Student: The target is the 2'-5' RNA ligase from Roseivirga: MISNSSIYYCLIVINPENQICQDIKAIKRSFKLKHGEYGGYGSTAHITLNREFLDGKELKKFINRLKEELSTYYTFDLHLNNYDFFFESNTFFVSIEESSHLANLQRLITTQLKMIKPISYLGRYRFSPHMTIGRTLSHRQFSEAYYEFERQVYSKKFRVNDIAILYSQIGDSHYESLYLPLKNEDWAVVY

The starting antibody Fv, numbered sequentially along each chain, is: VH: QVQLQQPGAELVKPGASVRLSCKASGYTSTFSIMYWVRQRPGQGLQSIGGIIFKNGKTNFNERFKTKATLTVDKSSSIAYLQLNSLTSEDSAVYYCTRVEFKKPGTYRTYWGQGTLVTVSA VL: DIQMTQTTSSLSASLGDRVTISCRASQDVRDEVNWYQQKPDGTVKLLIYYANKLQSGVSSRFSGSGSGTDYSLTIKNLEQEDIATYFCQQHYTFPSTFGGGTKLEIK

Predicted structure:
């Protein structure tokens, strides 16, 4: 349960389907065996939409606002399309094909965060959609990832049916997950 | 087999900008990063930043983010370091150094001879 | 930033000697340490990479060792051409950082 007086670190994410999670896990295991320990090995595949520090009262407000907004936001597909790299942070990731639906969803979430009072030690979140395989890689690890993967092909589509809010109290390593569904499309018969 | 050619010296006035070149010969590597390093008189080496030759993406030492700009010209195999708003504290030898991976697990660096930049009225 | 410390700034030795130059990192750098020779004319040459791997074309008189935070360069059978400044570099995290150097002189 969310306590009004507690402070939470909150991540708002899209989780891909299980097969994509297993694909990423396999890459992570192979990479660790070849190149040693690295940042992000232990995390589950996801797309981060935003993050913030919120007390429990504001987190509850955010959840309620987002439930309402998502009730009219239709589900959509995303296409994962090969690998790419952020040189500034030595990050190796799976790229996401541009999607107006994803961009609009991220903007919606950011707008709802602005309507509450965060305890913000974090600057504005710069959204560059990606699915991390490794972050804060050493120069060796980054160079090896680049050499091995920059021309490799990975192509998968999946349906975004919900988003997750992952939250953890300050000082706690355990995250709670709350899933917020998007609106399913009503199918219609066209003659 | 990679050779890095730099001009030997540049004399510039305070407040001006200078663009230093580093020409790579033997450019056929599938992956390389050009780093820039400076050495002020009587001092150790400082990393400035790096640029991936293939795509022009850069990474900067925070101390140099506003001082330096890195670019590449892929067609001529030249990397450039532009230094802005020069002061006497920028007088140094500026080295380009290229990091390459020929095979998985192999690692090579090549250094230019350095360019002596002198900032003087 | 990771600090690389070479506590010996200069070293004098005789031809044929064996010398060892030490380098300490402020944190574990997972063997991502390079050793360089800088000749008096400013020319810089890679000797050792990944802590202990000899660069192609470099004399086997040079060797590297160490792990974690403590690394060293050993030069055996010193020759006149070894007059230079030797420095370590961590290439584990950006910005890459260098030791202050150890100037080697031969009597």
């Amino acid at each position: 349960m969310i306590s009004n007086s507690s402070i939470y670190y909150c991540l708002i994410v899209i989780n891909p389907e299980n097969q994509i999670c297993q694909d990423i896990k396999a890459i992570k295991r192979s990479f660790k065996l070849k190149h040693g320990e690295y940042g992000g090995y232990g995390s589950t595949a996801h797309i981060t939409l935003n993050r913030e520090f919120l007390d429990g009262k504001e987190l509850k407000k955010f959840i309620n606002r987002l439930k309402e907004e998502l009730s009219t936001y239709y589900t959509f597909d995303l296409h994962l399309n090969n690998y790419d790299f952020f040189f500034e942070s030595n990050t190796f990731f799976v790229s996401i094909e541009e999607s107006s639906h994803l961009a609009n969803l991220q903007r919606l979430i950011t707008t709802q965060l602005k309507m509450i009072k965060p305890i913000s030690y974090l600057g504005r979140y710069r959204f560059s959609p990606h699915m991390t395989i490794g972050r804060t890689l050493s120069h060796r690890q980054f160079s090896e990832a680049y050499y091995e993967f920059e021309r490799q092909v990975y192509s998968k589509k999946f349906r975004v049916n919900d988003i997750a809010i992952l939250y953890s109290q300050i000082g706690d390593s355990h995250y709670e997950s709350l899933y917020l569904p998007l609106k399913n499309e009503d199918w219609a018969v066209v003659y | 087999q990679v050779q890095l050619q730099q001009p030997g010296a540049e004399l510039v006035k305070p407040g001006a900008s200078v663009r230093l070149s580093c020409k790579a010969s033997g450019y056929t590597s599938t992956f390389s990063i050009m780093y820039w390093v400076r050495q002020r008189p009587g001092q150790g080496l400082q990393s400035i930043g790096g640029i991936i030759f293939k795509n022009g993406k850069t990474n900067f030492n925070e101390r140099f983010k506003t001082k330096a700009t890195l670019t590449v010209d892929k067609s001529s195999s030249i990397a450039y370091l532009q230094l802005n708003s020069l002061t006497s504290e920028d007088s140094a030898v500026y080295y380009c150094t290229r990091v390459e991976f020929k095979k998985p697990g192999t690692y090579r660096t090549y250094w230019g001879q350095g360019t002596l930049v002198t900032v003087s009225a | 930033d990771i600090q690389m410390t070479q506590t010996t700034s200069s070293l004098s030795a005789s031809l044929g000697d064996r010398v060892t130059i030490s380098c300490r990192a402020s944190q574990d750098v997972r063997d991502e340490v390079n050793w360089y020779q800088q000749k008096p004319d400013g020319t810089v040459k890679l000797l050792i990479y990944y802590a202990n791997k000899l660069q192609s074309g470099v004399s086997s008189r040079f060797s590297g060792s160490g792990s974690g935070t403590d690394y060293s360069l050993t030069i055996k059978n010193l020759e006149q051409e070894d007059i230079a400044t030797y420095f370590c570099q961590q290439h584990y995290t950006f910005p890459s950082t260098f030791g202050g150097g150890t100037k080697l002189e031969i009597k």

Tutor: All the structures and mutation effects here come from computer prediction, and none is measured.

Student: What does heavy T30R with light F94L do?

Tutor: The pair is expected to make a weaker binder. In the parent, heavy T30 in CDR-H1 only grazes the target's Y147 and R151, and light F94 in CDR-L3 has no consistent contact. The variant has no reliable pose, so neither mutation can be singled out.

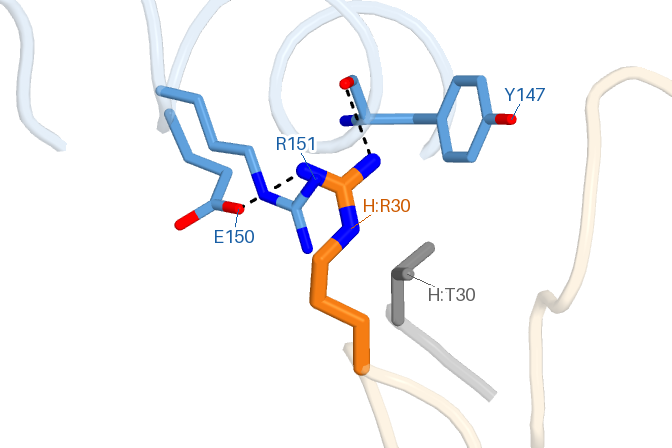
Heavy T30R near target Y147, E150 and R151, with the old side chain gray, the new one orange and target residues blue. The close-ups each come from a single predicted structure, whose polar contacts are dashed; only those that persist from model to model count as bonds in the text.

Student: And heavy F31L by itself?

Tutor: A weaker binder is expected. Heavy F31 in CDR-H1 rests against the target's S143 and Y146. Leucine stays hydrophobic but lacks the broad, flat ring, so it may cover this helix less well. Its own placement is uncertain.

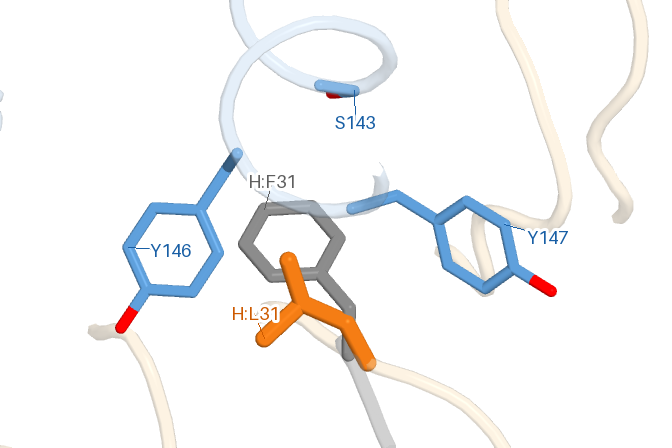
Heavy F31L, laid onto the parent's pose, with target S143, Y146 and Y147.

Student: Suppose heavy F31L is joined by light F94L.

Tutor: That variant is also expected to bind more weakly. Two rings become leucines, and no trustworthy pose emerges. Losing the heavy F31 ring could be enough to account for it.

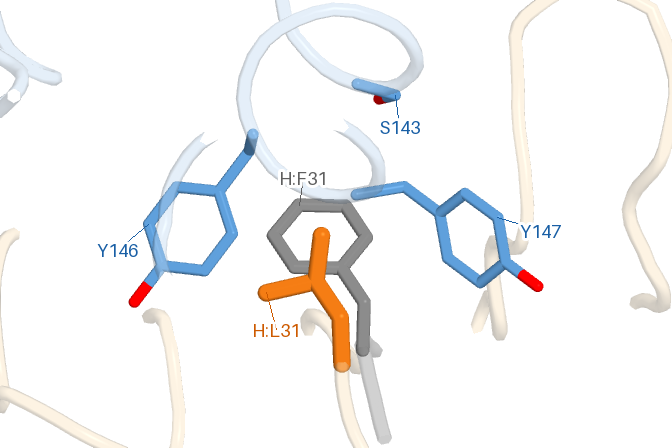
Heavy F31L, laid onto the parent's pose, beside target S143, Y146 and Y147.

Student: How about heavy F31L with light H91T?

Tutor: Expect a weaker binder than the parent. Light H91 in CDR-L3 lies against the target's H139, and threonine offers a smaller polar side chain there. With the pose unresolved and heavy F31L unfavorable alone, this step says little about threonine.

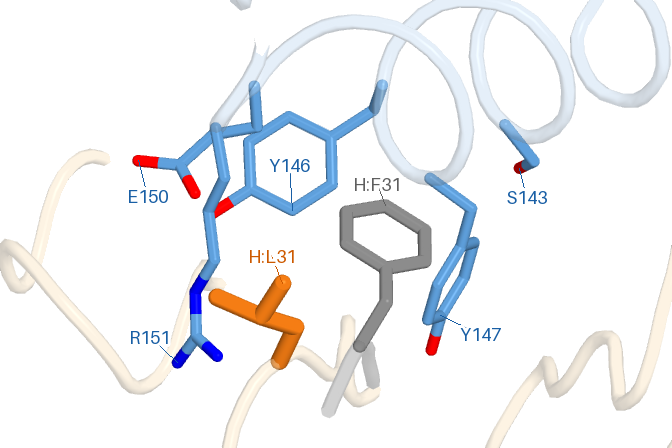
Heavy F31L with target S143, Y146, Y147, E150 and R151.

Student: What about heavy F31L with light F94G?

Tutor: This too is expected to be a weaker binder. Glycine removes the light 94 side chain and may loosen CDR-L3, but there is no dependable pose, and its effect is entangled with that of heavy F31L.

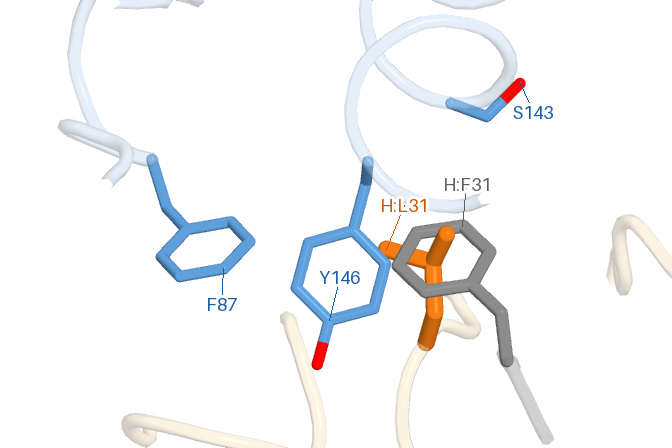
Heavy F31L with target F87, S143 and Y146.

Student: And heavy F31L with light H91D?

Tutor: The prediction is again a weaker binder. Aspartate puts a negative charge where histidine met the target's H139, which could be costly if buried. The complex is too uncertain to show that, and heavy F31L is present too.

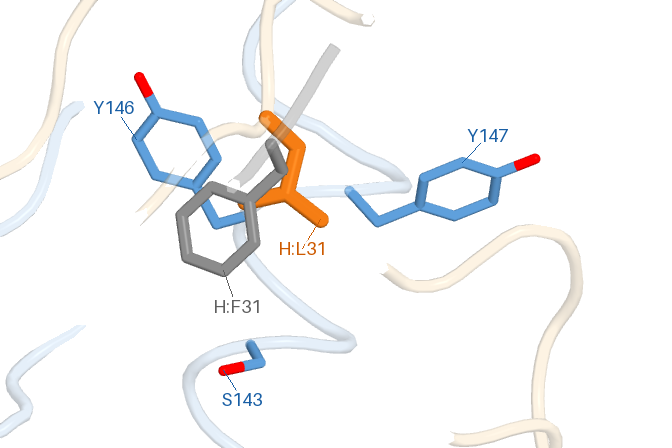
Heavy F31L near target S143, Y146 and Y147.

Student: What does light F94L do alone?

Tutor: It is expected to give a weaker binder, with no settled pose. Contacts don't explain this, since light F94 has no lasting hold on the target. The ring may support its own loop or the pairing of the two chains.

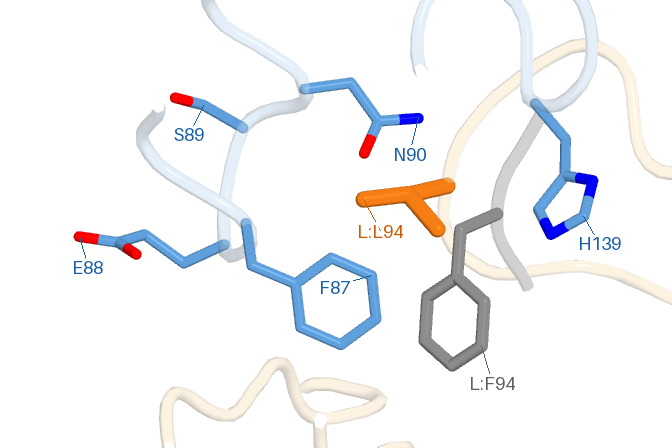
Light F94L with target F87, E88, S89, N90 and H139.

Student: What happens with light Y50V?

Tutor: This is expected to be a much stronger binder, and it becomes the parent. Tyrosine and valine both sit against the target's R140 from CDR-L2, but contacts shift elsewhere. Heavy F31 gains target Y147, and heavy F101 in CDR-H3 gains E144 and Y147. Three hydrogen bonds disappear: heavy Y35 to target H139, light R30 to the E37 backbone, and light E32 to the R140 backbone. Perhaps the smaller side chain lets the heavy chain's rings settle more fully on the helix, outweighing those bonds.

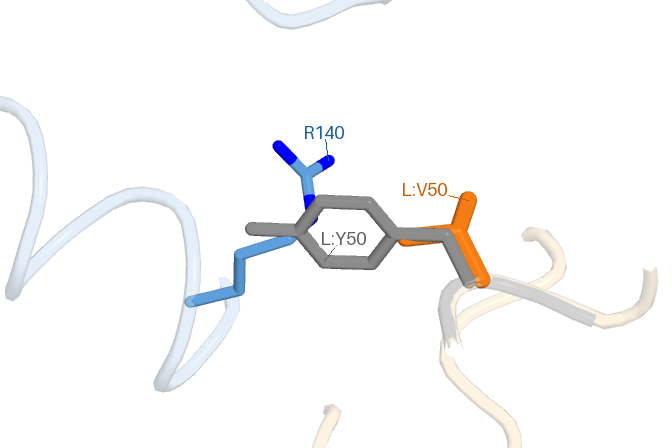
Light Y50V beside target R140, with the old binder laid onto the new pose.

Student: On that parent, what does heavy N55W do?

Tutor: A much weaker binder is expected. Heavy N55 in CDR-H2 hydrogen-bonds to the target's Y146. Tryptophan is far bulkier and unlikely to reproduce that geometry. Crowding or loss of the bond are plausible causes, though no reliable pose distinguishes them.

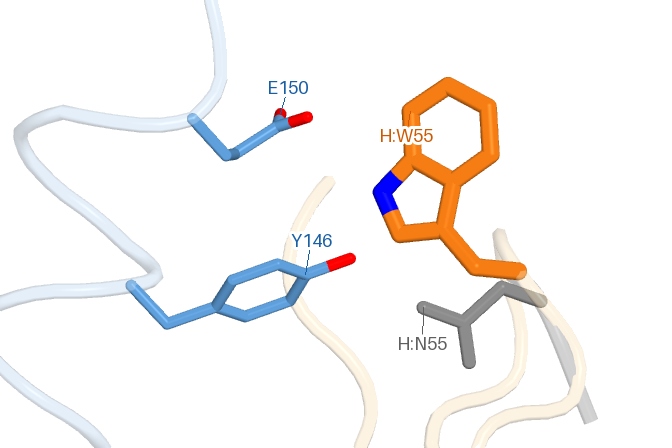
Heavy N55W with target Y146 and E150.

Student: And light S96R?

Tutor: It is expected to bind far more weakly. Light S96 in CDR-L3 just brushes the target's H139. A long, charged arginine may not fit where serine does, but the variant's placement is unclear.

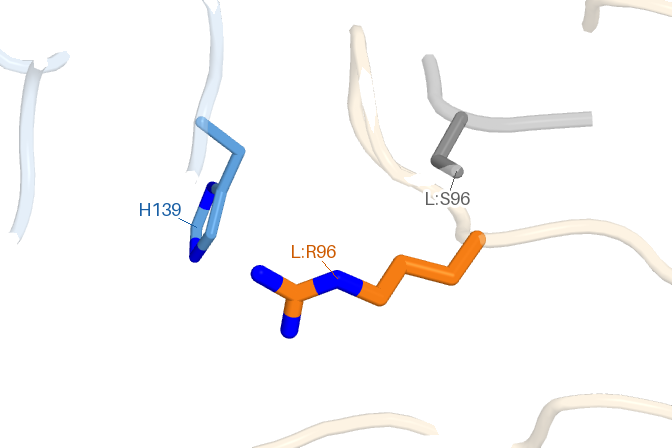
Light S96R beside target H139.

Student: What comes of heavy F31L/F101R?

Tutor: Together they are expected to make a much weaker binder. In this parent, heavy F31 covers the target's Y146 and Y147, while heavy F101 covers S143, E144 and Y147. Arginine could in principle pair with E144, but no convincing pose appears. Removing both rings probably strips much of the packing from the helix, though their shares can't be separated.

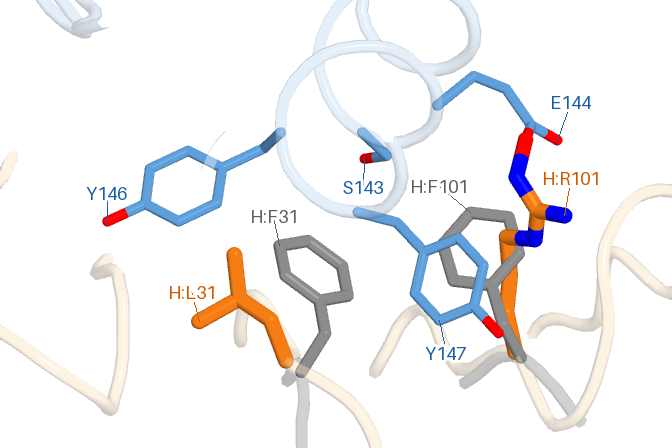
Heavy F31L/F101R with target S143, E144, Y146 and Y147.

Student: What about heavy T30R with light H91T?

Tutor: This combination is expected to be a stronger binder, and it becomes the parent. Heavy T30 lay against the target's R151 alone. Arginine reaches further, packing against Y147 and R151, hydrogen-bonding to the Y147 backbone and forming a salt bridge with E150, although it brings its positive charge close to that of R151. Light T91 keeps histidine's packing and backbone-to-backbone hydrogen bond with target H139. Heavy Y107 also gains contact with target S143.

Student: Which mutation deserves the credit?

Tutor: Arginine's new contacts are suggestive, but neither mutation appears alone. Each was earlier part of a variant predicted to be weaker, on the starting design and with a partner that was unfavorable by itself.

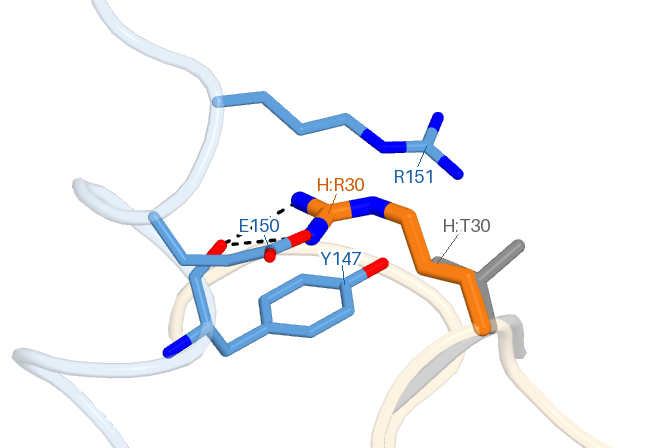
Heavy T30R with target Y147, E150 and R151.

Student: How does heavy F31L fare on this parent?

Tutor: Here it is expected to be a much weaker binder. Phenylalanine spans the target's S143, Y146 and Y147, whereas leucine keeps no consistent contact. The hydrogen bond from heavy N55 to target Y146 goes too, as does heavy Y107's contact with S143. The ring seems to help hold other residues in place.

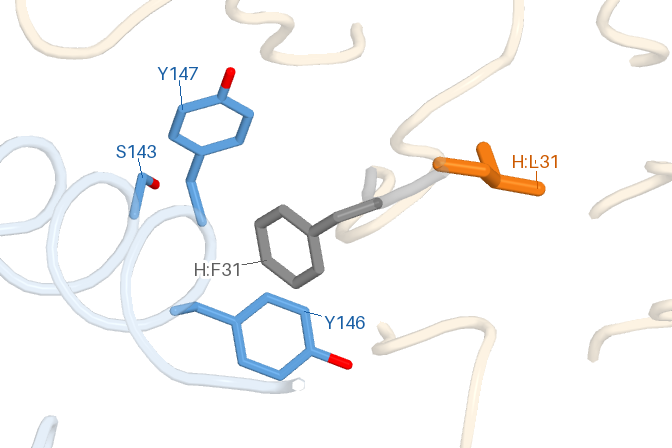
Heavy F31L against target S143, Y146 and Y147.

Student: And heavy K102P with light V50Y?

Tutor: A weaker binder is expected from that pair. Heavy K102 in CDR-H3 makes a backbone hydrogen bond to the target's Y147, which proline only skims. Proline has no amide hydrogen and restricts the loop's shape, and either could matter.

The restored light Y50 still meets target R140. Hydrogen bonds return from heavy Y35 to target H139 and from light R30 to the E37 backbone, and heavy F101 touches H139. However, heavy F31, I33 and Y35 lose their packing on target Y147, F142 and F87, respectively. That resembles a partial reversal of the light Y50V trade, though proline may contribute.

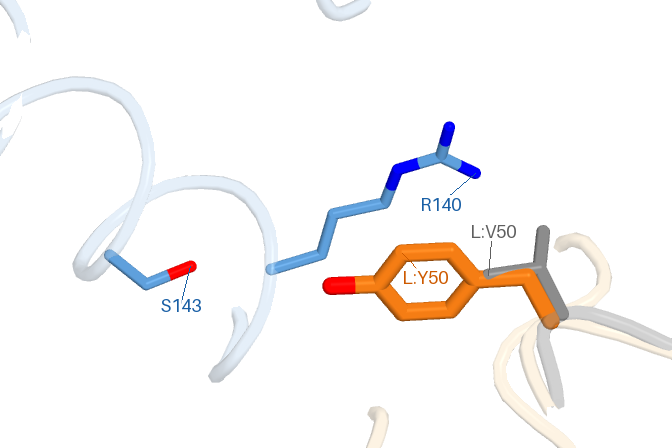
Light V50Y with target R140 and S143, the old binder laid onto the new pose.

Student: What about heavy F31L with light V50Y?

Tutor: It is expected to be a weaker binder than the parent. Leucine holds the target's S143 and Y146 but misses Y147, and tyrosine stays on R140. Light R30 touches target G36 and regains the E37 backbone bond, and heavy F101 touches H139. Meanwhile, heavy I33 loses target F142, and heavy I52 and N55 both lose Y146. The drop is smaller than with heavy F31L alone, so the effects don't appear simply to add.

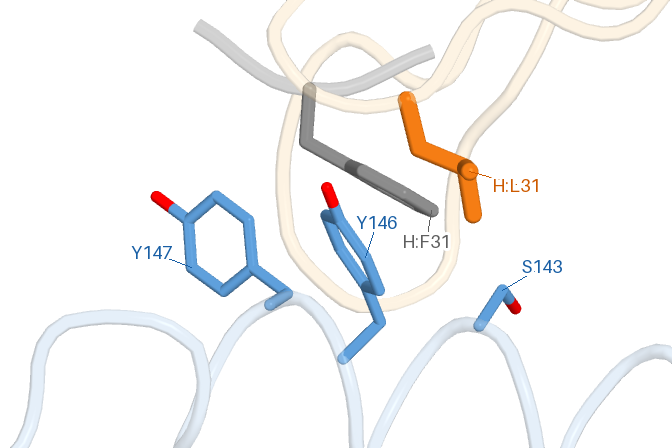
Heavy F31L alongside target S143, Y146 and Y147.

Student: Which design comes out best overall?

Tutor: The one carrying heavy T30R and light Y50V/H91T. It is expected to be a much stronger binder than the start, with moderate confidence in its modelled interface. Its sequence is: VH: QVQLQQPGAELVKPGASVRLSCKASGYTSRFSIMYWVRQRPGQGLQSIGGIIFKNGKTNFNERFKTKATLTVDKSSSIAYLQLNSLTSEDSAVYYCTRVEFKKPGTYRTYWGQGTLVTVSA VL: DIQMTQTTSSLSASLGDRVTISCRASQDVRDEVNWYQQKPDGTVKLLIYVANKLQSGVSSRFSGSGSGTDYSLTIKNLEQEDIATYFCQQTYTFPSTFGGGTKLEIK

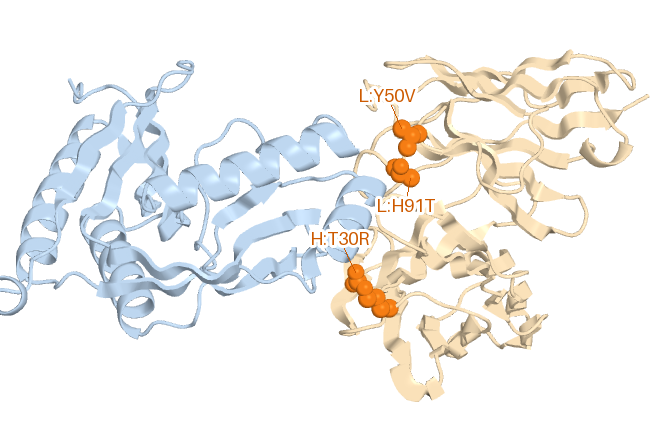
The final complex, with the target pale blue, the binder pale orange and side chains that differ from the start as orange spheres.

Student: So what does this target want from a binder?

Tutor: The predictions favor broad packing along its helix from H139 to E150. Aromatic rings at heavy 31 and 101 cover the target's S143, E144, Y146 and Y147, with the clearest evidence for heavy F31. Heavy I33, Y35, I52 and N59 gather around F87 in a target loop.

Polar contacts surround that packing. Heavy R30 and K54 supply positive charges for target E150, light E32 a negative one for R140, and heavy N55 a compact hydrogen-bonding partner for Y146. The CDR-H3 backbone bonds to target E144 and Y147. Many of these positions are never varied, so their roles rest on the modelled structure. Valine is favored over tyrosine at light 50, and threonine at light 91 preserves the contact with target H139.

The predictions argue against leucine at heavy 31 or light 94, tryptophan at heavy 55 and arginine at light 96. Arginine at heavy 101, proline at heavy 102, aspartate at light 91 and glycine at light 94 are suspect, but appear only with other mutations. Above all, they favor preserving the packing on the helix, even at the cost of some hydrogen bonds.